# Nanobody substitutions against a bacterial CSD domain-containing protein

Target sequence: MAEERILGVVKWFDNSKGFGFIQRPGEDDVFVHYRAIRGDGYRTLKDGQTVDFQIIEGPKGFSAEDVGVIDAPIAPPQLMEANYPN

Starting nanobody, numbered sequentially along its chain: QVQLQESGGGLVQAGGSLRLSCKASGIIYGLDILTWYRQAPGKERELVALIYNDYFTFTVDSVKGRFTISRDNVQNTVYLEMNNLKPEDTAVYYCNAFSERGREDYWGQGTQVTVSS

Computed backbone of the complex, before any changes:
Amino acid sequence: MAEERILGVVKWFDNSKGFGFIQRPGEDDVFVHYRAIRGDGYRTLKDGQTVDFQIIEGPKGFSAEDVGVIDAPIAPPQLMEANYPN
Amino acid sequence: QVQLQESGGGLVQAGGSLRLSCKASGIIYGLDILTWYRQAPGKERELVALIYNDYFTFTVDSVKGRFTISRDNVQNTVYLEMNNLKPEDTAVYYCNAFSERGREDYWGQGTQVTVSS
Repeated sequence: MAEERILGVVKWFDNSKGFGFIQRPGEDDVFVHYRAIRGDGYRTLKDGQTVDFQIIEGPKGFSAEDVGVIDAPIAPPQLMEANYPN
Repeated sequence: QVQLQESGGGLVQAGGSLRLSCKASGIIYGLDILTWYRQAPGKERELVALIYNDYFTFTVDSVKGRFTISRDNVQNTVYLEMNNLKPEDTAVYYCNAFSERGREDYWGQGTQVTVSS
């Protein structure tokens, strides 16, 4: 219960700037910087990718940490179809 | 329209310090992401430091521990404090503001920093 992972969809990510935003259903957008993306090497996101992350609330917004991409799988479609709108 | 004006550049000896300022004026809604870039002659413009909101900061490894980005929301000014300057820090430094609301960049004209050995 302590480390809740939040699901979101990459609203947009600009590779040249190194940042973007993650959208959540019914919630404010979450800032994501490339330093927060899990892994080594070239860390980037693509618009529309499903991610999980830890959320940090700042004075005027939210930022993401430990961001992992989860939308590349042959994963059960029912989870993706059932959990957020198109 | 947002306008950005950099100041504080100049000539400094290696090991010295400078503080760059970037003052924003005009309609400044949603300018939550402020960035310093630099461009040395013959090189591509590179990110140096970024601040999102009042707390999230990032600096590239080559200047980590030497440069600090901060902002003053009352004065609408972002700062780059540069310590222990090296000749390789010589470049034109540009301020950039990004508005998520309009998804638009605003750029200053740049200020020259020259570090002599």

Every structure and every effect on binding reported here comes from computation, not experiment.

## 1. E100M

Under E100M, the predicted affinity of the binder falls sharply. In the starting design, Glu100 of CDR3 forms a salt bridge with target Lys11 and packs against target Phe21, while lying near the like-charged target Asp29. Methionine removes both the attraction and the possible repulsion, and the complex can no longer be modelled reliably. The carboxylate may therefore contribute more than it costs.

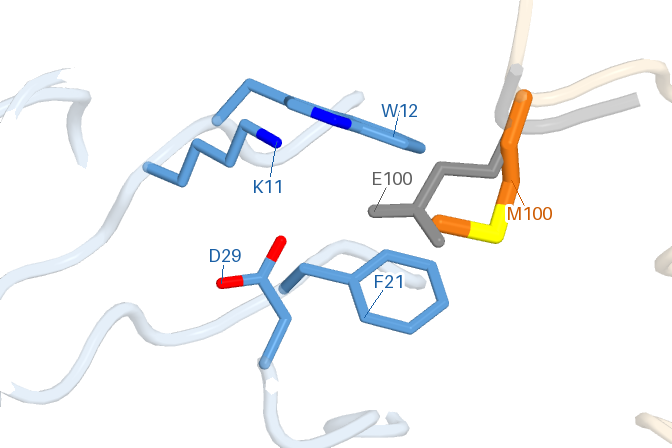
E100M near target Lys11, Trp12, Phe21 and Asp29, with the old side chain gray, the new one orange and target residues blue. These views use one predicted model apiece and draw its polar contacts as dashes; only those that persist from model to model count as bonds in the text.

## 2. R103I

Introducing R103I into the binder lowers its predicted affinity. Arg103 of CDR3 rests against target Trp12, a pairing suited to a long, cationic side chain. The shorter isoleucine may fail to replace that contact here, although the variant's placement is too uncertain to tell. The starting design remains the incumbent.

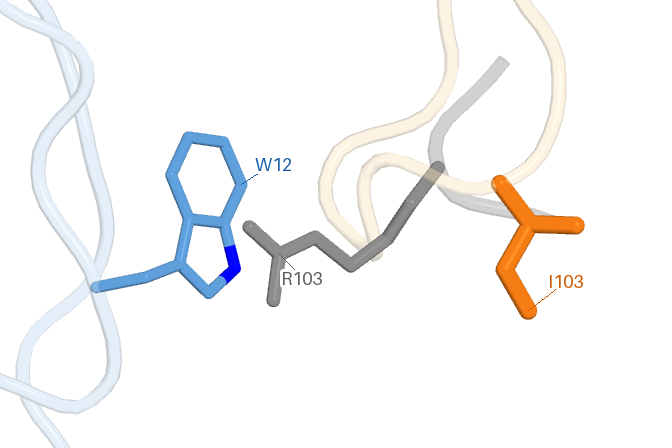
R103I beside target Trp12, with the variant superposed on the earlier design's pose.

## 3. F56Y

F56Y seems to enhance computed affinity. Phe56 of CDR2 packs against target Phe31, His33 and Arg35. Tyrosine keeps Phe31 and His33 but exchanges Arg35 for Ser63. The ring thus preserves the aromatic packing, and the added hydroxyl plausibly suits the polar surroundings, though no specific hydrogen bond is evident. This design becomes the incumbent.

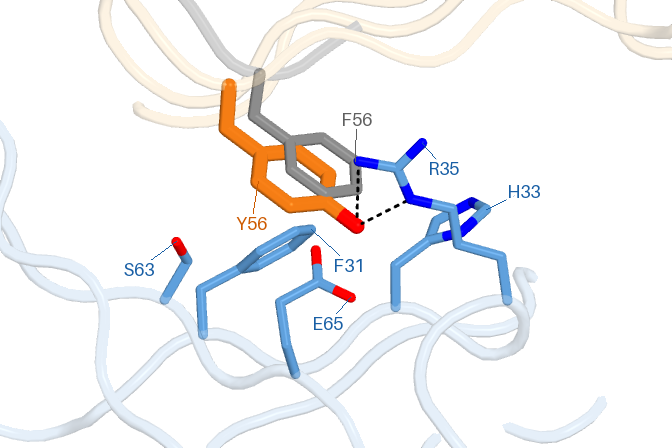
F56Y among target Phe31, His33, Arg35, Ser63 and Glu65.

## 4. L50F, D54E and R103L

For L50F, D54E and R103L together, the prediction is greatly reduced binding. In the incumbent, Leu50 of CDR2 contacts target Phe19, Asp54 has no persistent partner, and Arg103 lies against target Trp12. The variant finds no dependable binding mode. A ring at position 50 could crowd the interface, but its effect cannot be separated from the other substitutions.

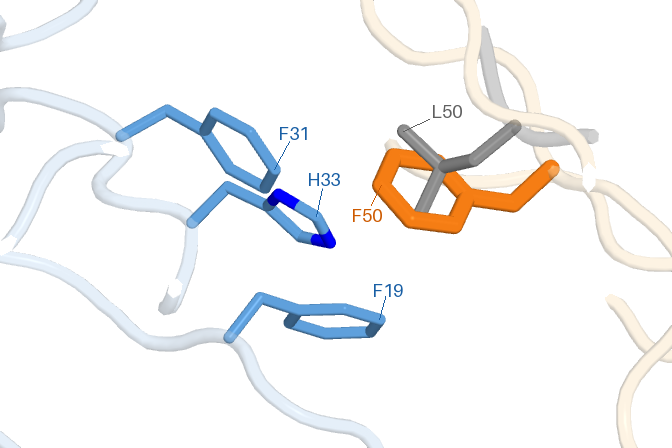
L50F with target Phe19, Phe31 and His33.

## 5. L50Y and E100K

Under L50Y and E100K, modelled affinity drops steeply. Tyrosine enlarges the side chain facing target Phe19, while lysine reverses the charge that pairs with target Lys11. Any attraction to target Asp29 evidently fails to compensate, and the docking becomes unreliable. Crowding, repulsion or both could be responsible.

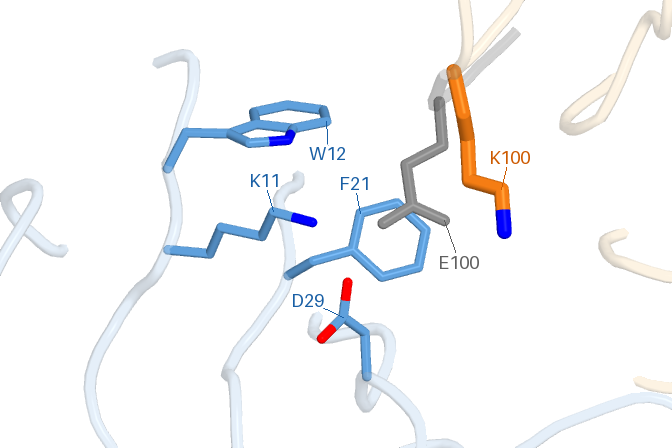
E100K with target Lys11, Trp12, Phe21 and Asp29.

## 6. F98H, E100Y and D105N

Introducing F98H, E100Y and D105N into CDR3 greatly lowers predicted affinity. The incumbent's Phe98 packs against target Trp12, Lys17 and Phe19, while its Glu100 and Asp105 pair with target Lys11 and Lys17, respectively. The substitutions make the ring smaller and more polar and remove both acids. No credible complex results, which may reflect weaker packing, lost charge pairing or both.

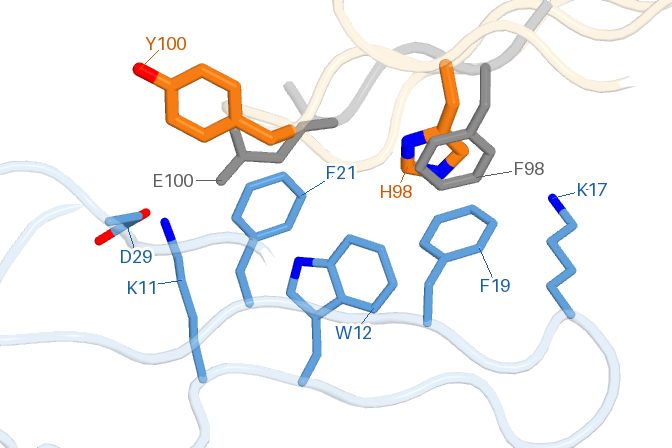
E100Y and F98H with target Lys11, Trp12, Lys17, Phe19, Phe21 and Asp29.

## 7. Y56T

Y56T seems to diminish computed affinity severely. The binder's Tyr56 spans target Phe31, His33 and Ser63. Threonine retains a hydroxyl but lacks the ring and the reach, and the binder's position becomes uncertain. Since phenylalanine also supports a complex, the aromatic ring is probably the main requirement, with the hydroxyl a refinement.

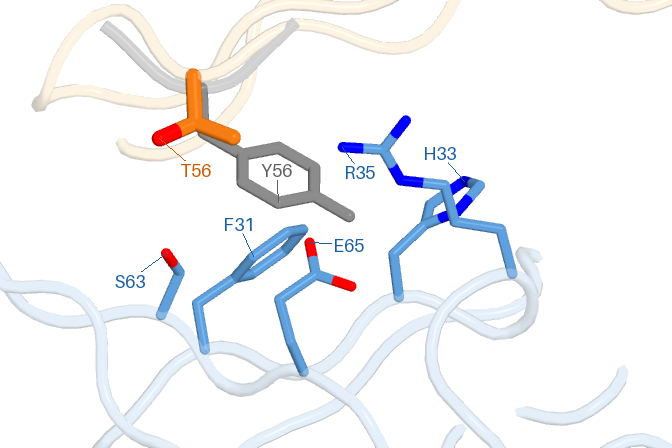
Y56T, overlaid on the earlier design's pose, with target Phe31, His33, Arg35, Ser63 and Glu65.

## 8. Y55K, Y56E and D105E

With Y55K, Y56E and D105E, the prediction is much weaker binding. The incumbent's Tyr55 lies on target Gly58 and Pro59, and its Tyr56 on target Phe31, His33 and Ser63. Both rings give way to flexible, charged chains, while the acid paired with target Lys17 lengthens. The model settles on no clear arrangement. Lost aromatic packing is a likely contributor, and D105E cannot be judged separately.

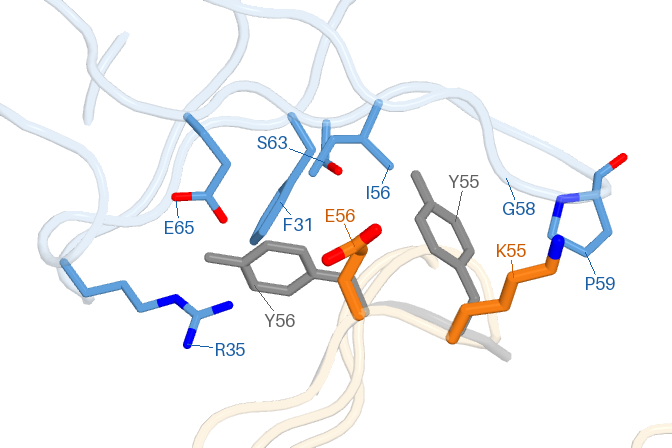
Y56E and Y55K, placed on the earlier design's pose, with target Phe31, Arg35, Ile56, Gly58, Pro59, Ser63 and Glu65.

## 9. I33L and Y52H

Under I33L and Y52H, expected affinity moves far downward. Ile33 of CDR1 sits against target Phe19, Phe21 and Phe31, and Tyr52 of CDR2 shares Phe21 and Phe31. Leucine shifts the branching, and histidine offers a smaller, more polar ring. The complex is no longer well defined, suggesting that this phenylalanine cluster is sensitive to shape or polarity, though either substitution could dominate.

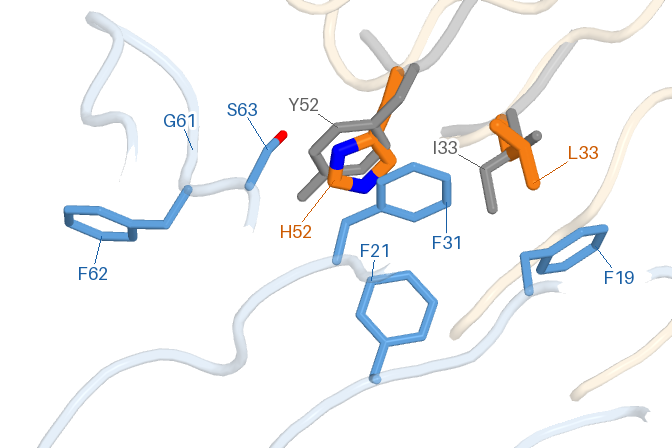
Y52H and I33L with target Phe19, Phe21, Phe31, Gly61, Phe62 and Ser63.

## 10. N53K and Y56Q

Introducing N53K and Y56Q lowers predicted affinity by a wide margin. The incumbent's Asn53 hydrogen-bonds to the backbone of target Lys60, so lysine brings a positive charge near another. Glutamine removes the ring that meets target Phe31 and His33. No trustworthy geometry emerges, and in light of Y56T, losing that ring might suffice to explain the result.

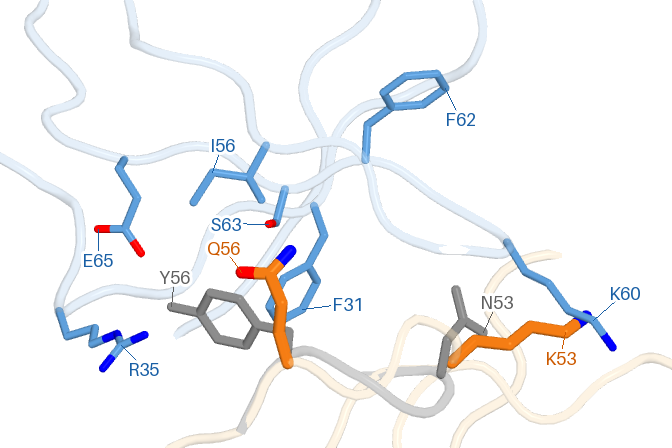
Y56Q and N53K, superposed on the earlier design's pose, with target Phe31, Arg35, Ile56, Lys60, Phe62, Ser63 and Glu65.

## 11. N53Q, D54S and Y55W

N53Q, D54S and Y55W together seem to enhance computed affinity greatly. Where Tyr55 covers target Gly58 and Pro59, Trp55 also reaches target Ile56, Phe62 and Ser63 and hydrogen-bonds to the Lys60 backbone. Gln53 packs against target Lys60 in place of the asparagine's hydrogen bond, and position 54 remains without a stable partner. The binder's Leu50 also gains target His33.

The broad indole plausibly suits this stretch, where glycine leaves the backbone accessible, but its contribution is not isolated. All three substitutions pass into the new incumbent.

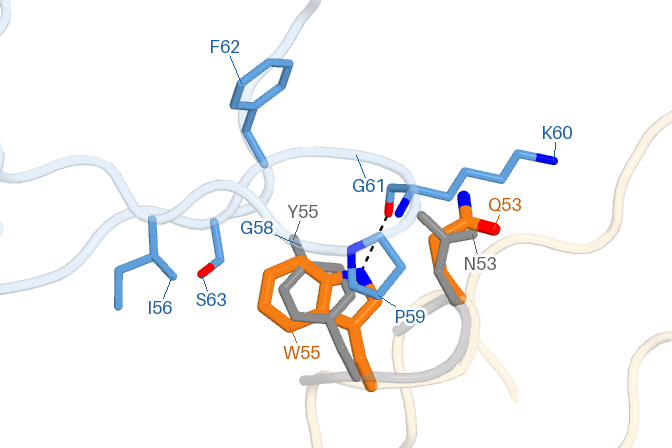
Y55W and N53Q with target Ile56, Gly58, Pro59, Lys60, Gly61, Phe62 and Ser63.

## 12. I33P

For I33P, the prediction is a large reduction in binding. Isoleucine contacts target Phe19, Phe21 and Phe31, whereas proline retains only Phe19. Further away, the binder's Gln53 loses target Lys60 and its Trp55 loses target Ile56. Proline's short reach and constrained backbone may both thin the hydrophobic contact and shift the binder.

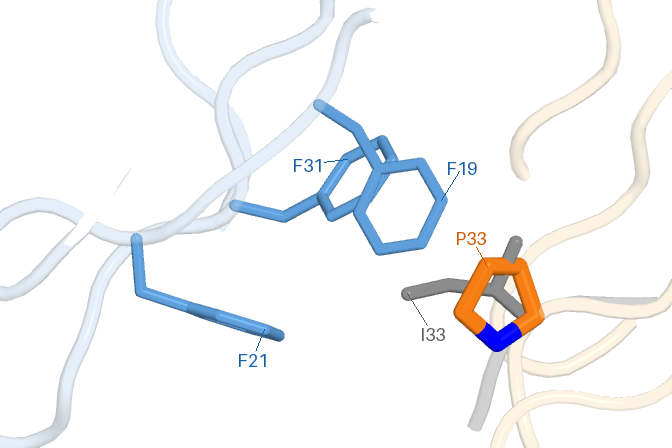
I33P facing target Phe19, Phe21 and Phe31.

## 13. W55Q, T57E and E100L

Under W55Q, T57E and E100L, modelled affinity declines sharply. Gln55 hydrogen-bonds to target Ser63 and the backbone of target Ile56 and Gly58, and packs along Gly61 to Ser63, but gives up the tryptophan's contacts with Pro59 and Lys60. Thr57 only grazes target Arg35, and Glu57 finds no lasting partner. Leu100 contacts target Trp12 and Phe21 but cannot pair with Lys11.

Elsewhere, the binder's Asp61 gains a salt bridge to target Arg35, and its Ile33 loses target Phe21. The new contacts apparently do not offset the losses, which include the indole and the acid at position 100.

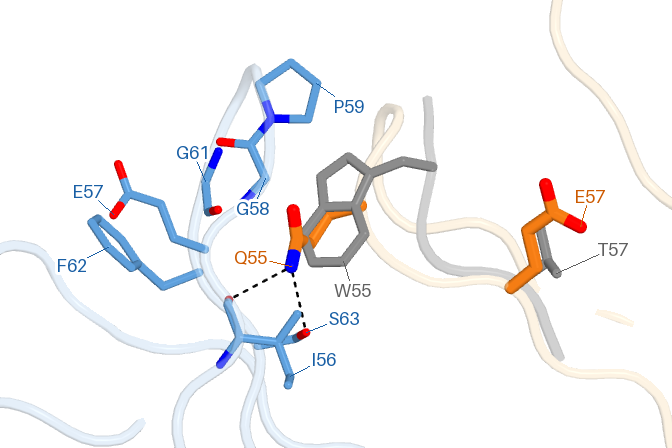
W55Q and T57E with target Ile56, Glu57, Gly58, Pro59, Gly61, Phe62 and Ser63.

## 14. R103F

Introducing R103F leaves predicted affinity about the same. Phenylalanine lies against target Trp12 just as arginine does, so a positive charge appears unnecessary here. The incumbent is retained, still with Arg103.

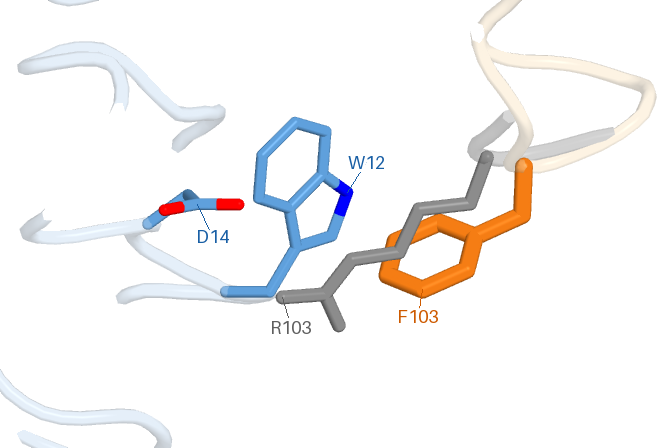
R103F near target Trp12 and Asp14.

## 15. S54D and R103I

S54D and R103I together seem to enhance computed affinity. Neither Ser54 nor the restored Asp54 holds a steady contact, and Ile103 gives up the arginine's packing on target Trp12. Elsewhere in the binder, Leu50 gains target Phe31, Trp55 gains target Gly61, and Glu100 forms a backbone hydrogen bond with target Trp12. Meanwhile, Ile33 loses target Phe21, and Trp55 loses target Ile56 and its hydrogen bond to Lys60.

The substituted residues' own contacts do not explain the gain, which may come from a small repositioning. R103I is unfavorable in design 2, which also has Asp54, so its effect appears to depend on the rest of CDR2. This design becomes the incumbent.

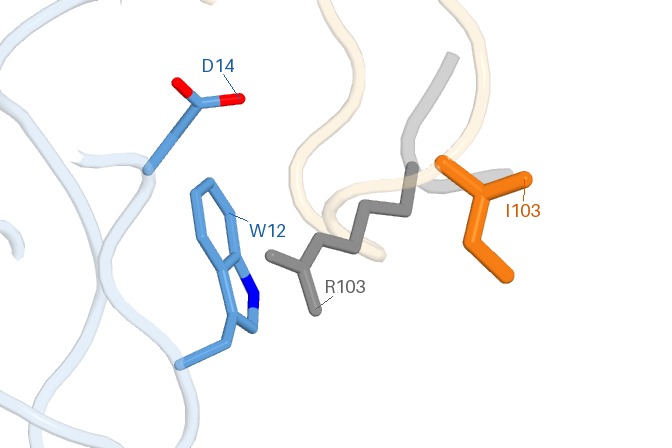
R103I near target Trp12 and Asp14.

## 16. L50Y

For L50Y, the prediction is far weaker binding. The incumbent's Leu50 fits among target Phe19, Phe31 and His33, and with tyrosine the binder cannot be placed with any certainty. A large, rigid ring probably does not fit this space, consistent with designs 4 and 5. The incumbent stands.

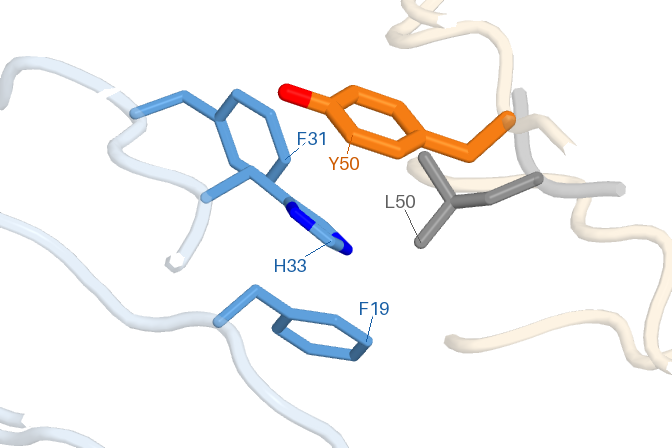
L50Y with target Phe19, Phe31 and His33.

## The final design and the target's preferences

Design 15 is the best overall, differing from the start by N53Q, Y55W, F56Y and R103I. Its interface is modelled with confidence, and its predicted binding is far stronger than the starting design's.

Final sequence: QVQLQESGGGLVQAGGSLRLSCKASGIIYGLDILTWYRQAPGKERELVALIYQDWYTFTVDSVKGRFTISRDNVQNTVYLEMNNLKPEDTAVYYCNAFSERGIEDYWGQGTQVTVSS

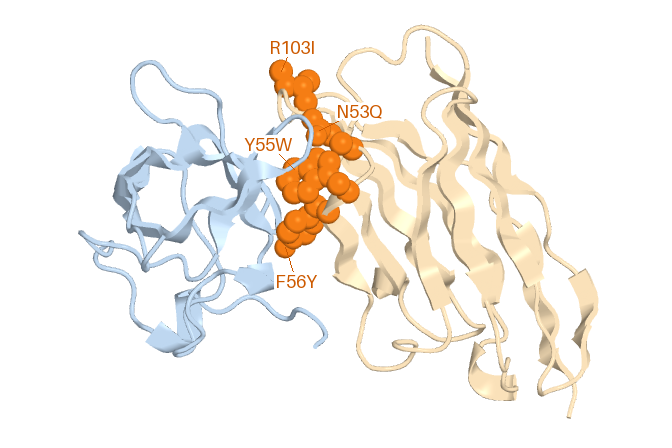
The whole final complex, with the target pale blue, the binder pale orange and side chains that differ from the start as orange spheres.

The predictions favor close hydrophobic packing over the target's aromatic face of Trp12, Phe19, Phe21, Phe31 and His33. The binder covers it with aliphatic Ile33 and Leu50 and aromatic Tyr52, Tyr56 and Phe98. Position 56 appears to need a ring, with tyrosine preferred to phenylalanine. Along target Gly58 to Ser63, the favored combination is a broad Trp55 with Gln53 against Lys60. The binder's Phe58 and framework Leu47, Val60 and Asp61 extend the interface toward target Tyr34, Arg35, Pro85 and Asn86, but are not tested by substitution.

In CDR3, the predictions favor keeping the acids. Asp105 pairs with target Lys17, although it is never varied alone. Every design replacing Glu100 fares much worse, yet its final contacts are with target Trp12 and Phe21, so the earlier Lys11 salt bridge may not be the whole reason. Binder positions 54 and 103 need no direct contact and are best judged in context.

The predictions argue against proline at binder position 33, aromatic bulk at 50, non-aromatic residues at 55 or 56, and loss of the acid at 100.